Researcher: What surface does the binder cover on this rice (Oryza) glutathione transferase?

Modeller: A largely nonpolar patch formed by several helices, their adjoining loops and the C-terminal tail. All structures and binding effects here come from a prediction model, not from laboratory tests.

Researcher: The target sequence is MAPVKVFGPAMSTNVARVLVCLEEVGVEYELVNIDFKAMEHKSPEHLKRNPFGQMPAFQDGDLLLFESRAVGRYILRKYKTSEANLLREGNLTEAAMVDIGIEVEIHQYYPVISSIVYECLFNPAMYGVPTNQKVVDDSLEKLKKVLEVYEARLSQNTYLAGNFLSFVDLSHFPFTFYFMATPYASLLDKYPHVKAWWDGLAARPSIKKVTAAMVLPLKA

The starting binder, a 66-residue minibinder, is SMTDEEITEQQRENLRSLMEYKRKVEERARETGEDTEAARNHVRILQSFIDFLLRQLAERAAERQQ

How do they meet?

Modeller: The binder's first helix follows the target's tail from Ala212 to Lys219. On its second helix, Phe49 and Phe52 settle among the target's Leu121, Phe177, Ala181 and Leu216, while Glu63 forms a salt bridge with the target's Lys208.

Researcher: Each step is compared with the working design, the best so far. What does H42F/I45S/S48A do?

Modeller: Predicted affinity is higher, and this becomes the working design. Phe42 keeps histidine's contact with the target's Pro124 and adds Ala125. Ser45 gives up isoleucine's contact with Leu121 but hydrogen-bonds to the Cys120 backbone. Ala48 loses serine's backbone hydrogen bonds and rests against Thr182 and Pro183. Smaller side chains may let the helix sit closer, though no single mutation can be credited.

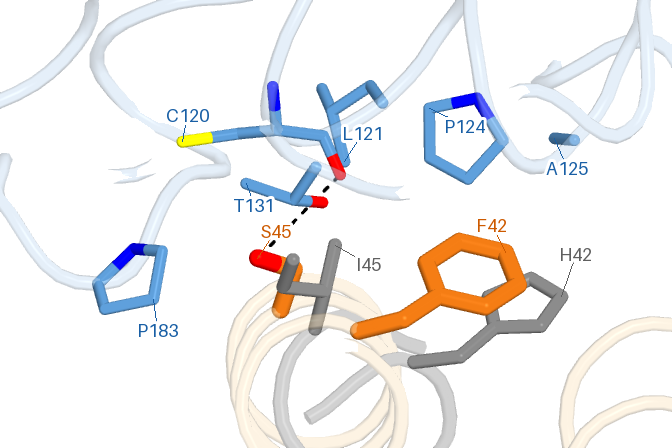
I45S and H42F near the target's Cys120, Pro124 and Ala125, with old side chains gray, new ones orange and target residues blue. Each close-up shows one of several predicted models, with close polar atoms joined by dashes; the text follows the consensus of the predictions, so the two can differ.

Researcher: And L46I, on the second helix?

Modeller: It gives lower predicted affinity and is dropped. Leu46 grazes the target's Leu216, whereas isoleucine makes no steady contact, and the binder's Ser45 stops nestling against Cys120. Branching near the backbone may disturb the helix's seating.

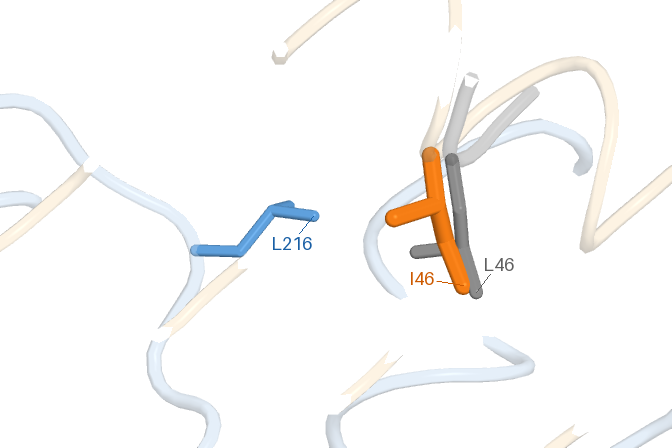
L46I beside the target's Leu216.

Researcher: What about Q11K, on the first helix?

Modeller: Predicted affinity is higher, so Lys11 stays. Glutamine has no lasting target contact, but the longer lysine hydrogen-bonds to the backbone of Thr211 and Ala212. Its amine probably suits the carbonyls exposed at that helix end. The binder's Gln10 and Asn14 also gain backbone hydrogen bonds.

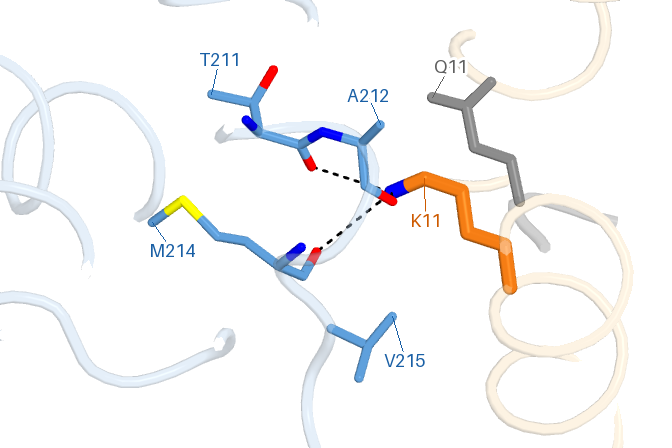
Q11K with the target's Thr211, Ala212 and Val215.

Researcher: How does S45L/A48Q/E63D fare?

Modeller: Predicted affinity is far lower, with no reliable placement of the binder. Larger residues at 45 and 48 may crowd the target's Cys120 and Pro183, and the shorter aspartate might miss Lys208. This step cannot separate those effects.

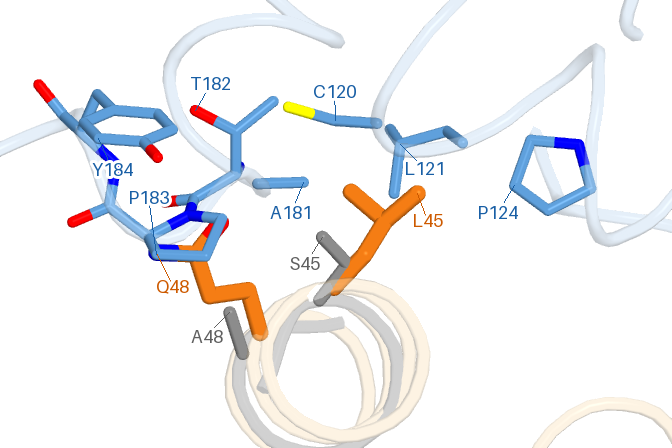
S45L and A48Q laid onto the earlier pose, near the target's Cys120 and Pro183.

Researcher: And Q65A, near the binder's end?

Modeller: Predicted affinity is about the same. Neither residue steadily touches the target, and Gln65 remains.

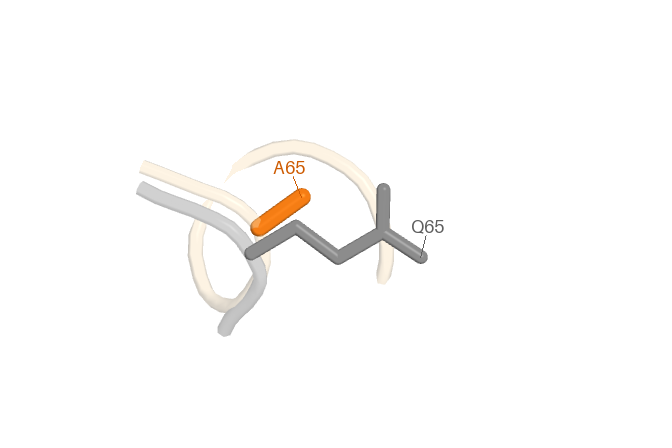
Q65A, with no target residue close enough to draw.

Researcher: What comes of Q56Y?

Modeller: Much lower predicted affinity, so it is discarded. Gln56 lies against the target's Phe177, while tyrosine only brushes Ala212. The binder's Gln10, Asn14 and Phe49 also lose contacts along the tail, suggesting that the ring shifts the binder.

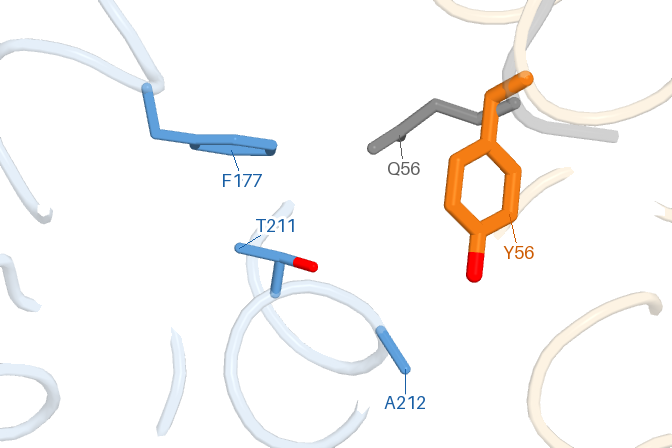
Q56Y with the target's Phe177, Thr211 and Ala212.

Researcher: Next is L18W/F42Y/E63A.

Modeller: Here predicted affinity is far lower, and the complex is too uncertain to read. In the working design, Leu18 meets the target's Leu218, Phe42 covers Pro124 and Ala125, and Glu63 pairs with Lys208. Added bulk, a buried hydroxyl or the missing charge could each be responsible.

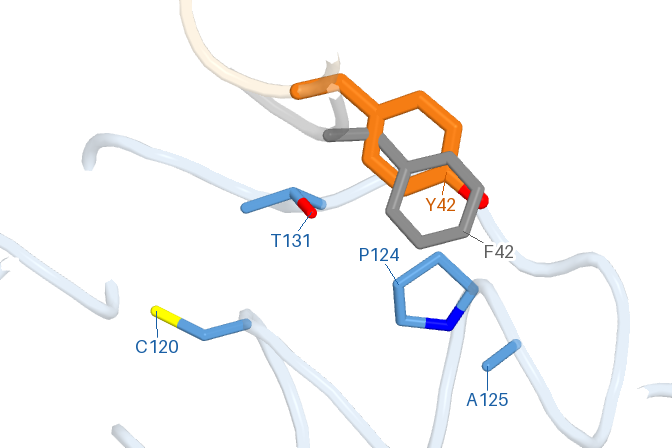
F42Y laid onto the earlier pose, near the target's Pro124 and Ala125.

Researcher: What does S17I do on the first helix?

Modeller: It makes predicted affinity far higher and joins the working design. Serine hardly reaches the target's Leu218, whereas isoleucine lies along Leu218, Lys219 and Ala220. Covering the tail's nonpolar carbons probably outweighs the backbone hydrogen bonds that the binder's Gln10 and Lys11 now lose. Lys11 now leans on Val215.

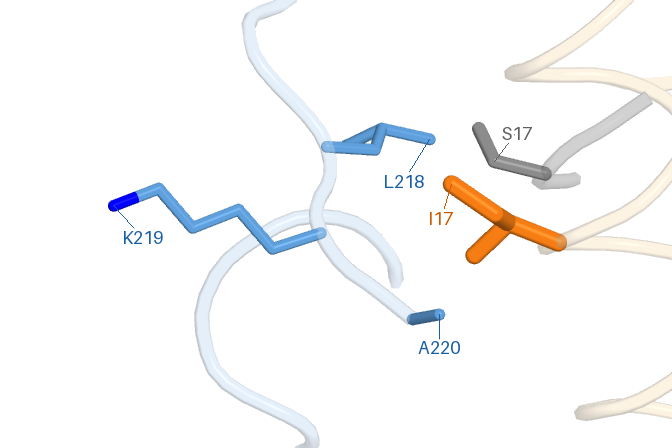
S17I with the target's Leu218, Lys219 and Ala220.

Researcher: And L18R/F42L/R44G?

Modeller: Predicted affinity is much lower, and none is kept. Arg18 only skims Ala125 and Leu218, where leucine fits snugly. Phe42 by now spans Pro124 and the target's Gly128 to Pro130 loop, but leucine holds only Pro124. Gly44 loses arginine's hydrogen bonds to Gln133 and Tyr184 and may loosen the helix. Any of these losses could matter.

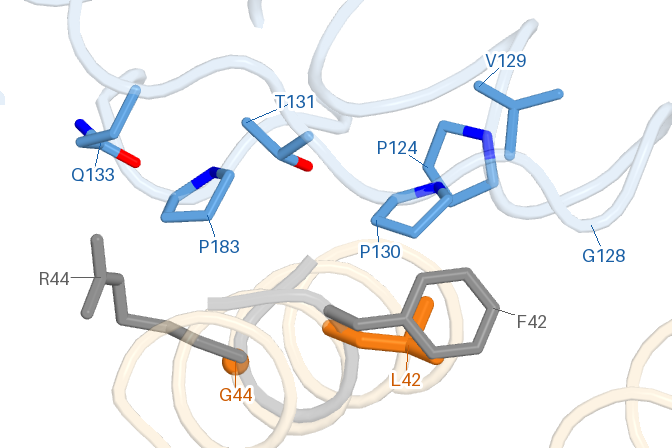
F42L and R44G near the target's Pro124, Pro130, Gln133 and Pro183.

Researcher: What about S45F?

Modeller: Predicted affinity is far lower, with no dependable bound arrangement. Ser45 now tucks between the target's Cys120 and Pro124 and hydrogen-bonds to Thr131. Phenylalanine cannot make that bond and is probably too large.

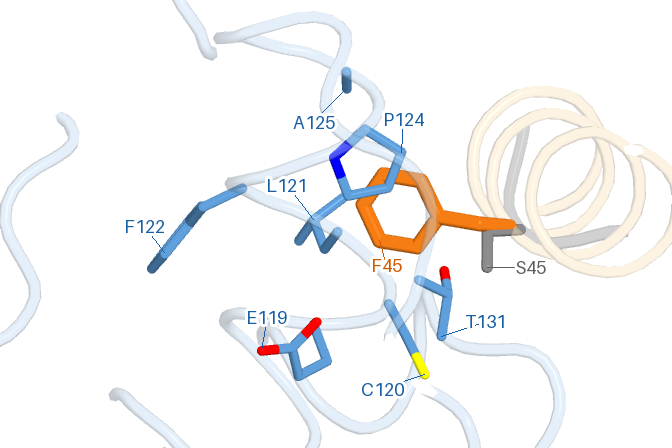
S45F laid onto the earlier pose, among the target's Cys120, Pro124 and Thr131.

Researcher: How about Y21I/F49T/F52I?

Modeller: The result is far lower predicted affinity, and the binder's position is unresolved. Tyr21 touches the target's Gly128, Phe49 meets Leu121, Ala125 and Leu216, and Phe52 covers Phe177, Met180 and Ala181. Smaller, branched residues plausibly leave the nonpolar center unfilled, although their separate costs are unknown.

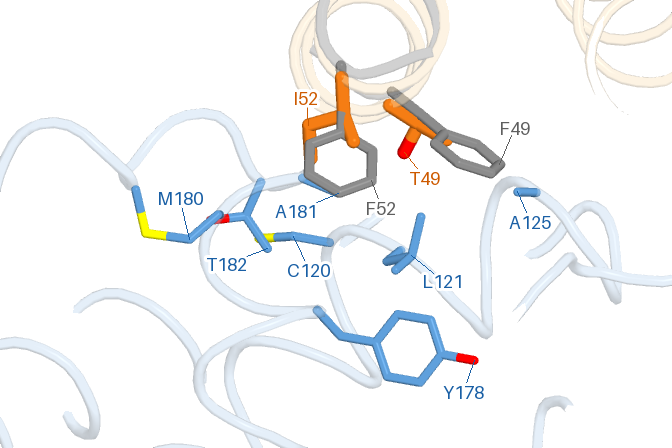
F49T and F52I laid onto the earlier pose, near the target's Leu121, Met180 and Ala181.

Researcher: And A48P?

Modeller: Again predicted affinity is much lower, with no credible complex. Ala48 sits against the target's Thr182 and Pro183. Proline lacks the backbone NH that a helix needs, so it probably distorts the binder here.

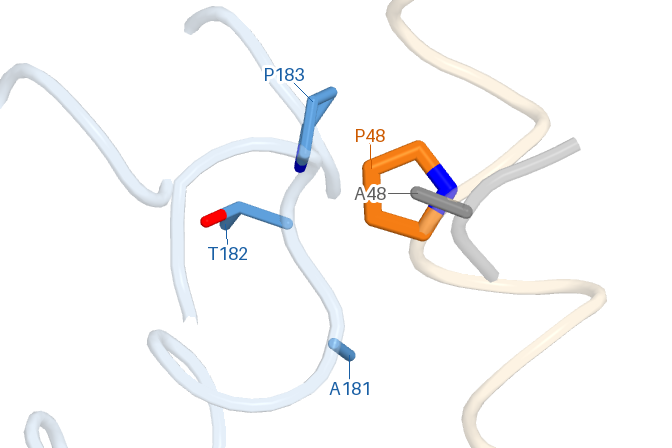
A48P laid onto the earlier pose, beside the target's Thr182 and Pro183.

Researcher: What does S45L do alone?

Modeller: On its own it leaves predicted affinity far lower and the placement uncertain. Leucine removes the hydroxyl that bonds to the target's Thr131 and adds bulk beside Cys120 and Pro124. The starting design accommodates isoleucine here, so the apparent need for a small residue may depend on shape and the current fit.

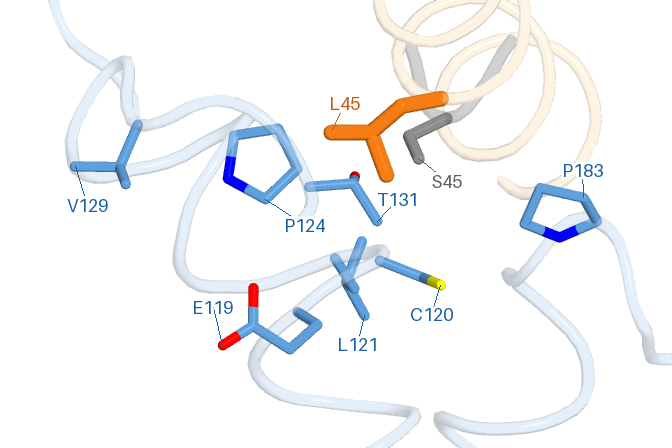
S45L laid onto the earlier pose, among the target's Cys120, Pro124 and Thr131.

Researcher: What happens with Y21K/A38Q?

Modeller: Predicted affinity is higher, and both mutations carry forward. Lys21 trades tyrosine's contact with the target's Gly128 for glancing ones with Ala125 and Lys219. Gln38 rests on Pro130, which alanine scarcely reaches. That reach may help, but neither mutation is isolated.

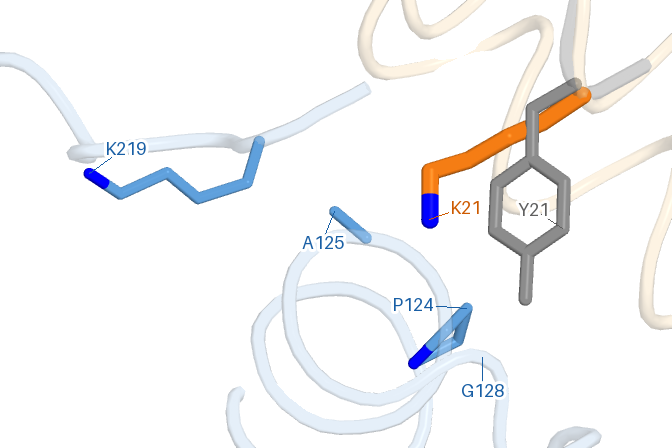
Y21K near the target's Ala125, Gly128 and Lys219.

Researcher: And E9R/M19Q/Q65A?

Modeller: Predicted affinity is essentially unchanged, so the working design stands. None of these positions holds a target contact before or after, which may explain why even a charge reversal is tolerated.

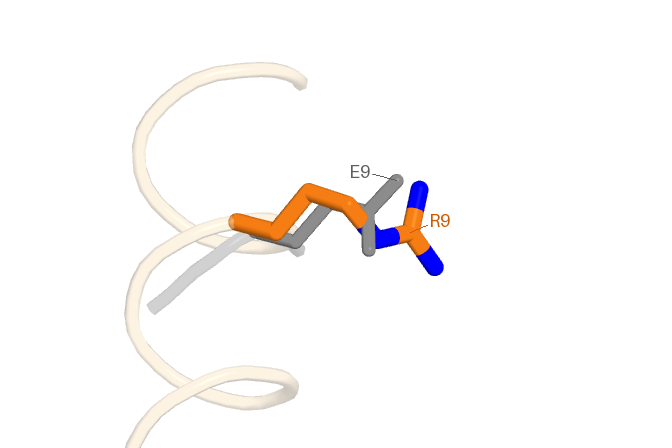
E9R, with no target residue close enough to draw.

Researcher: What about R64A?

Modeller: It leaves predicted affinity about level and is not adopted. Neither arginine nor alanine steadily engages the target.

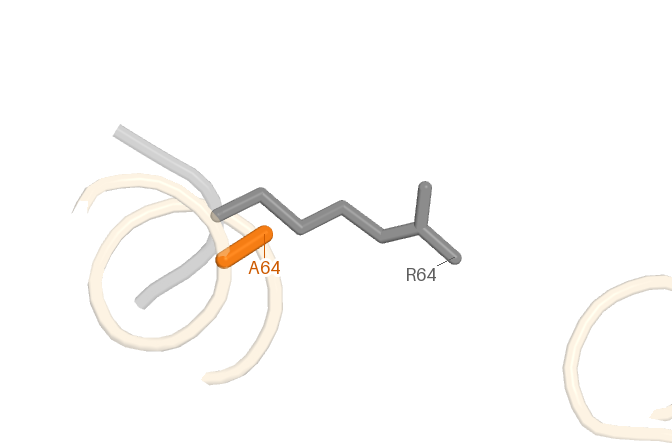
R64A, with no target residue close enough to draw.

Researcher: How does N41L compare?

Modeller: Predicted affinity is similar, and Asn41 stays. Leucine still touches the target's Gln133 but loses asparagine's hydrogen bond to it. The binder's Ser45 gains one to the Cys120 backbone while some nearby packing is lost, so the changes may cancel.

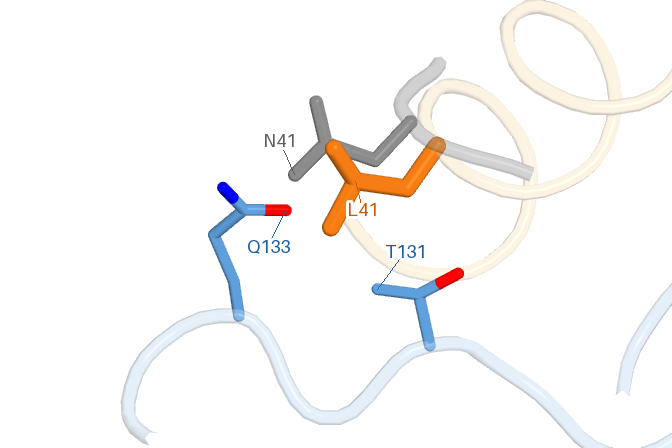
N41L with the target's Thr131 and Gln133.

Researcher: And Q10A?

Modeller: There is little change in predicted affinity, and Gln10 is retained. It lies against the target's Val215, which alanine only grazes, so that contact seems to contribute little.

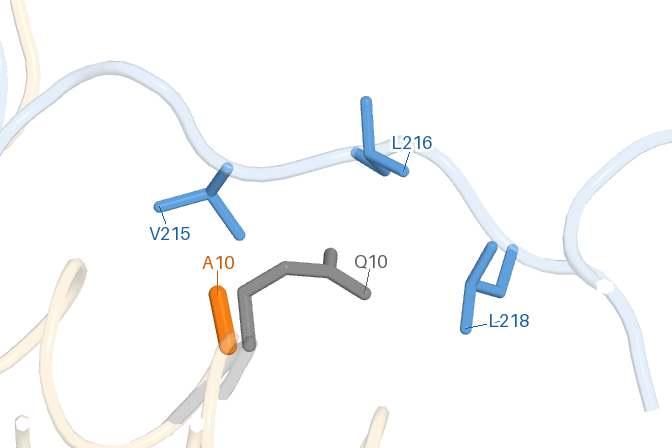
Q10A near the target's Val215, Leu216 and Leu218.

Researcher: Which design is best overall?

Modeller: The one carrying Q11K/S17I/Y21K/A38Q/H42F/I45S/S48A, with far higher predicted affinity than the start and a confidently modelled interface.

Its sequence is SMTDEEITEQKRENLRILMEKKRKVEERARETGEDTEQARNFVRSLQAFIDFLLRQLAERAAERQQ

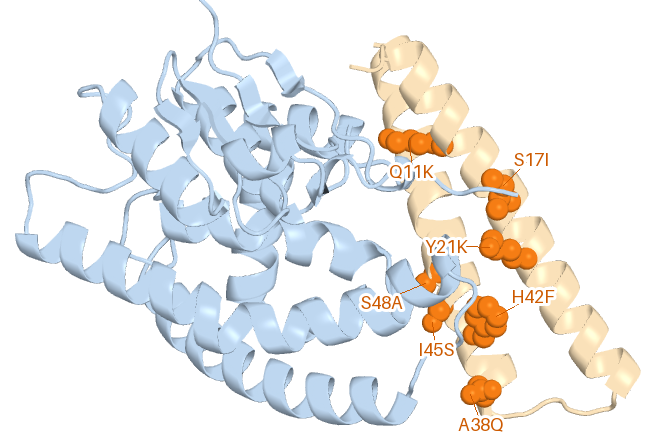
The final complex, with the target pale blue, the binder pale orange and side chains that differ from the start as orange spheres.

Researcher: So what does this target want from a binder?

Modeller: The predictions favor nonpolar coverage around a closely seated second helix. The clearest single gain is the binder's Ile17 against the target's tail from Leu218 to Ala220, with Leu18 and Lys11 also touching the tail. Phenylalanines at binder positions 42, 49 and 52 cover the Pro124 region and the patch around Leu121 and Phe177, though they are only changed in groups. Small residues suit 45 and 48: serine by the target's Cys120 and Thr131, alanine by Pro183. Around these, the binder's Asn14, Arg44 and Glu63 make polar links to the Leu216 backbone, Tyr184 and Lys208, none tested alone.

The predictions argue against leucine or phenylalanine at 45, proline at 48, isoleucine at 46 and tyrosine at 56. The substitutions tried at 9, 10, 19, 41, 64 and 65 make little difference to predicted affinity.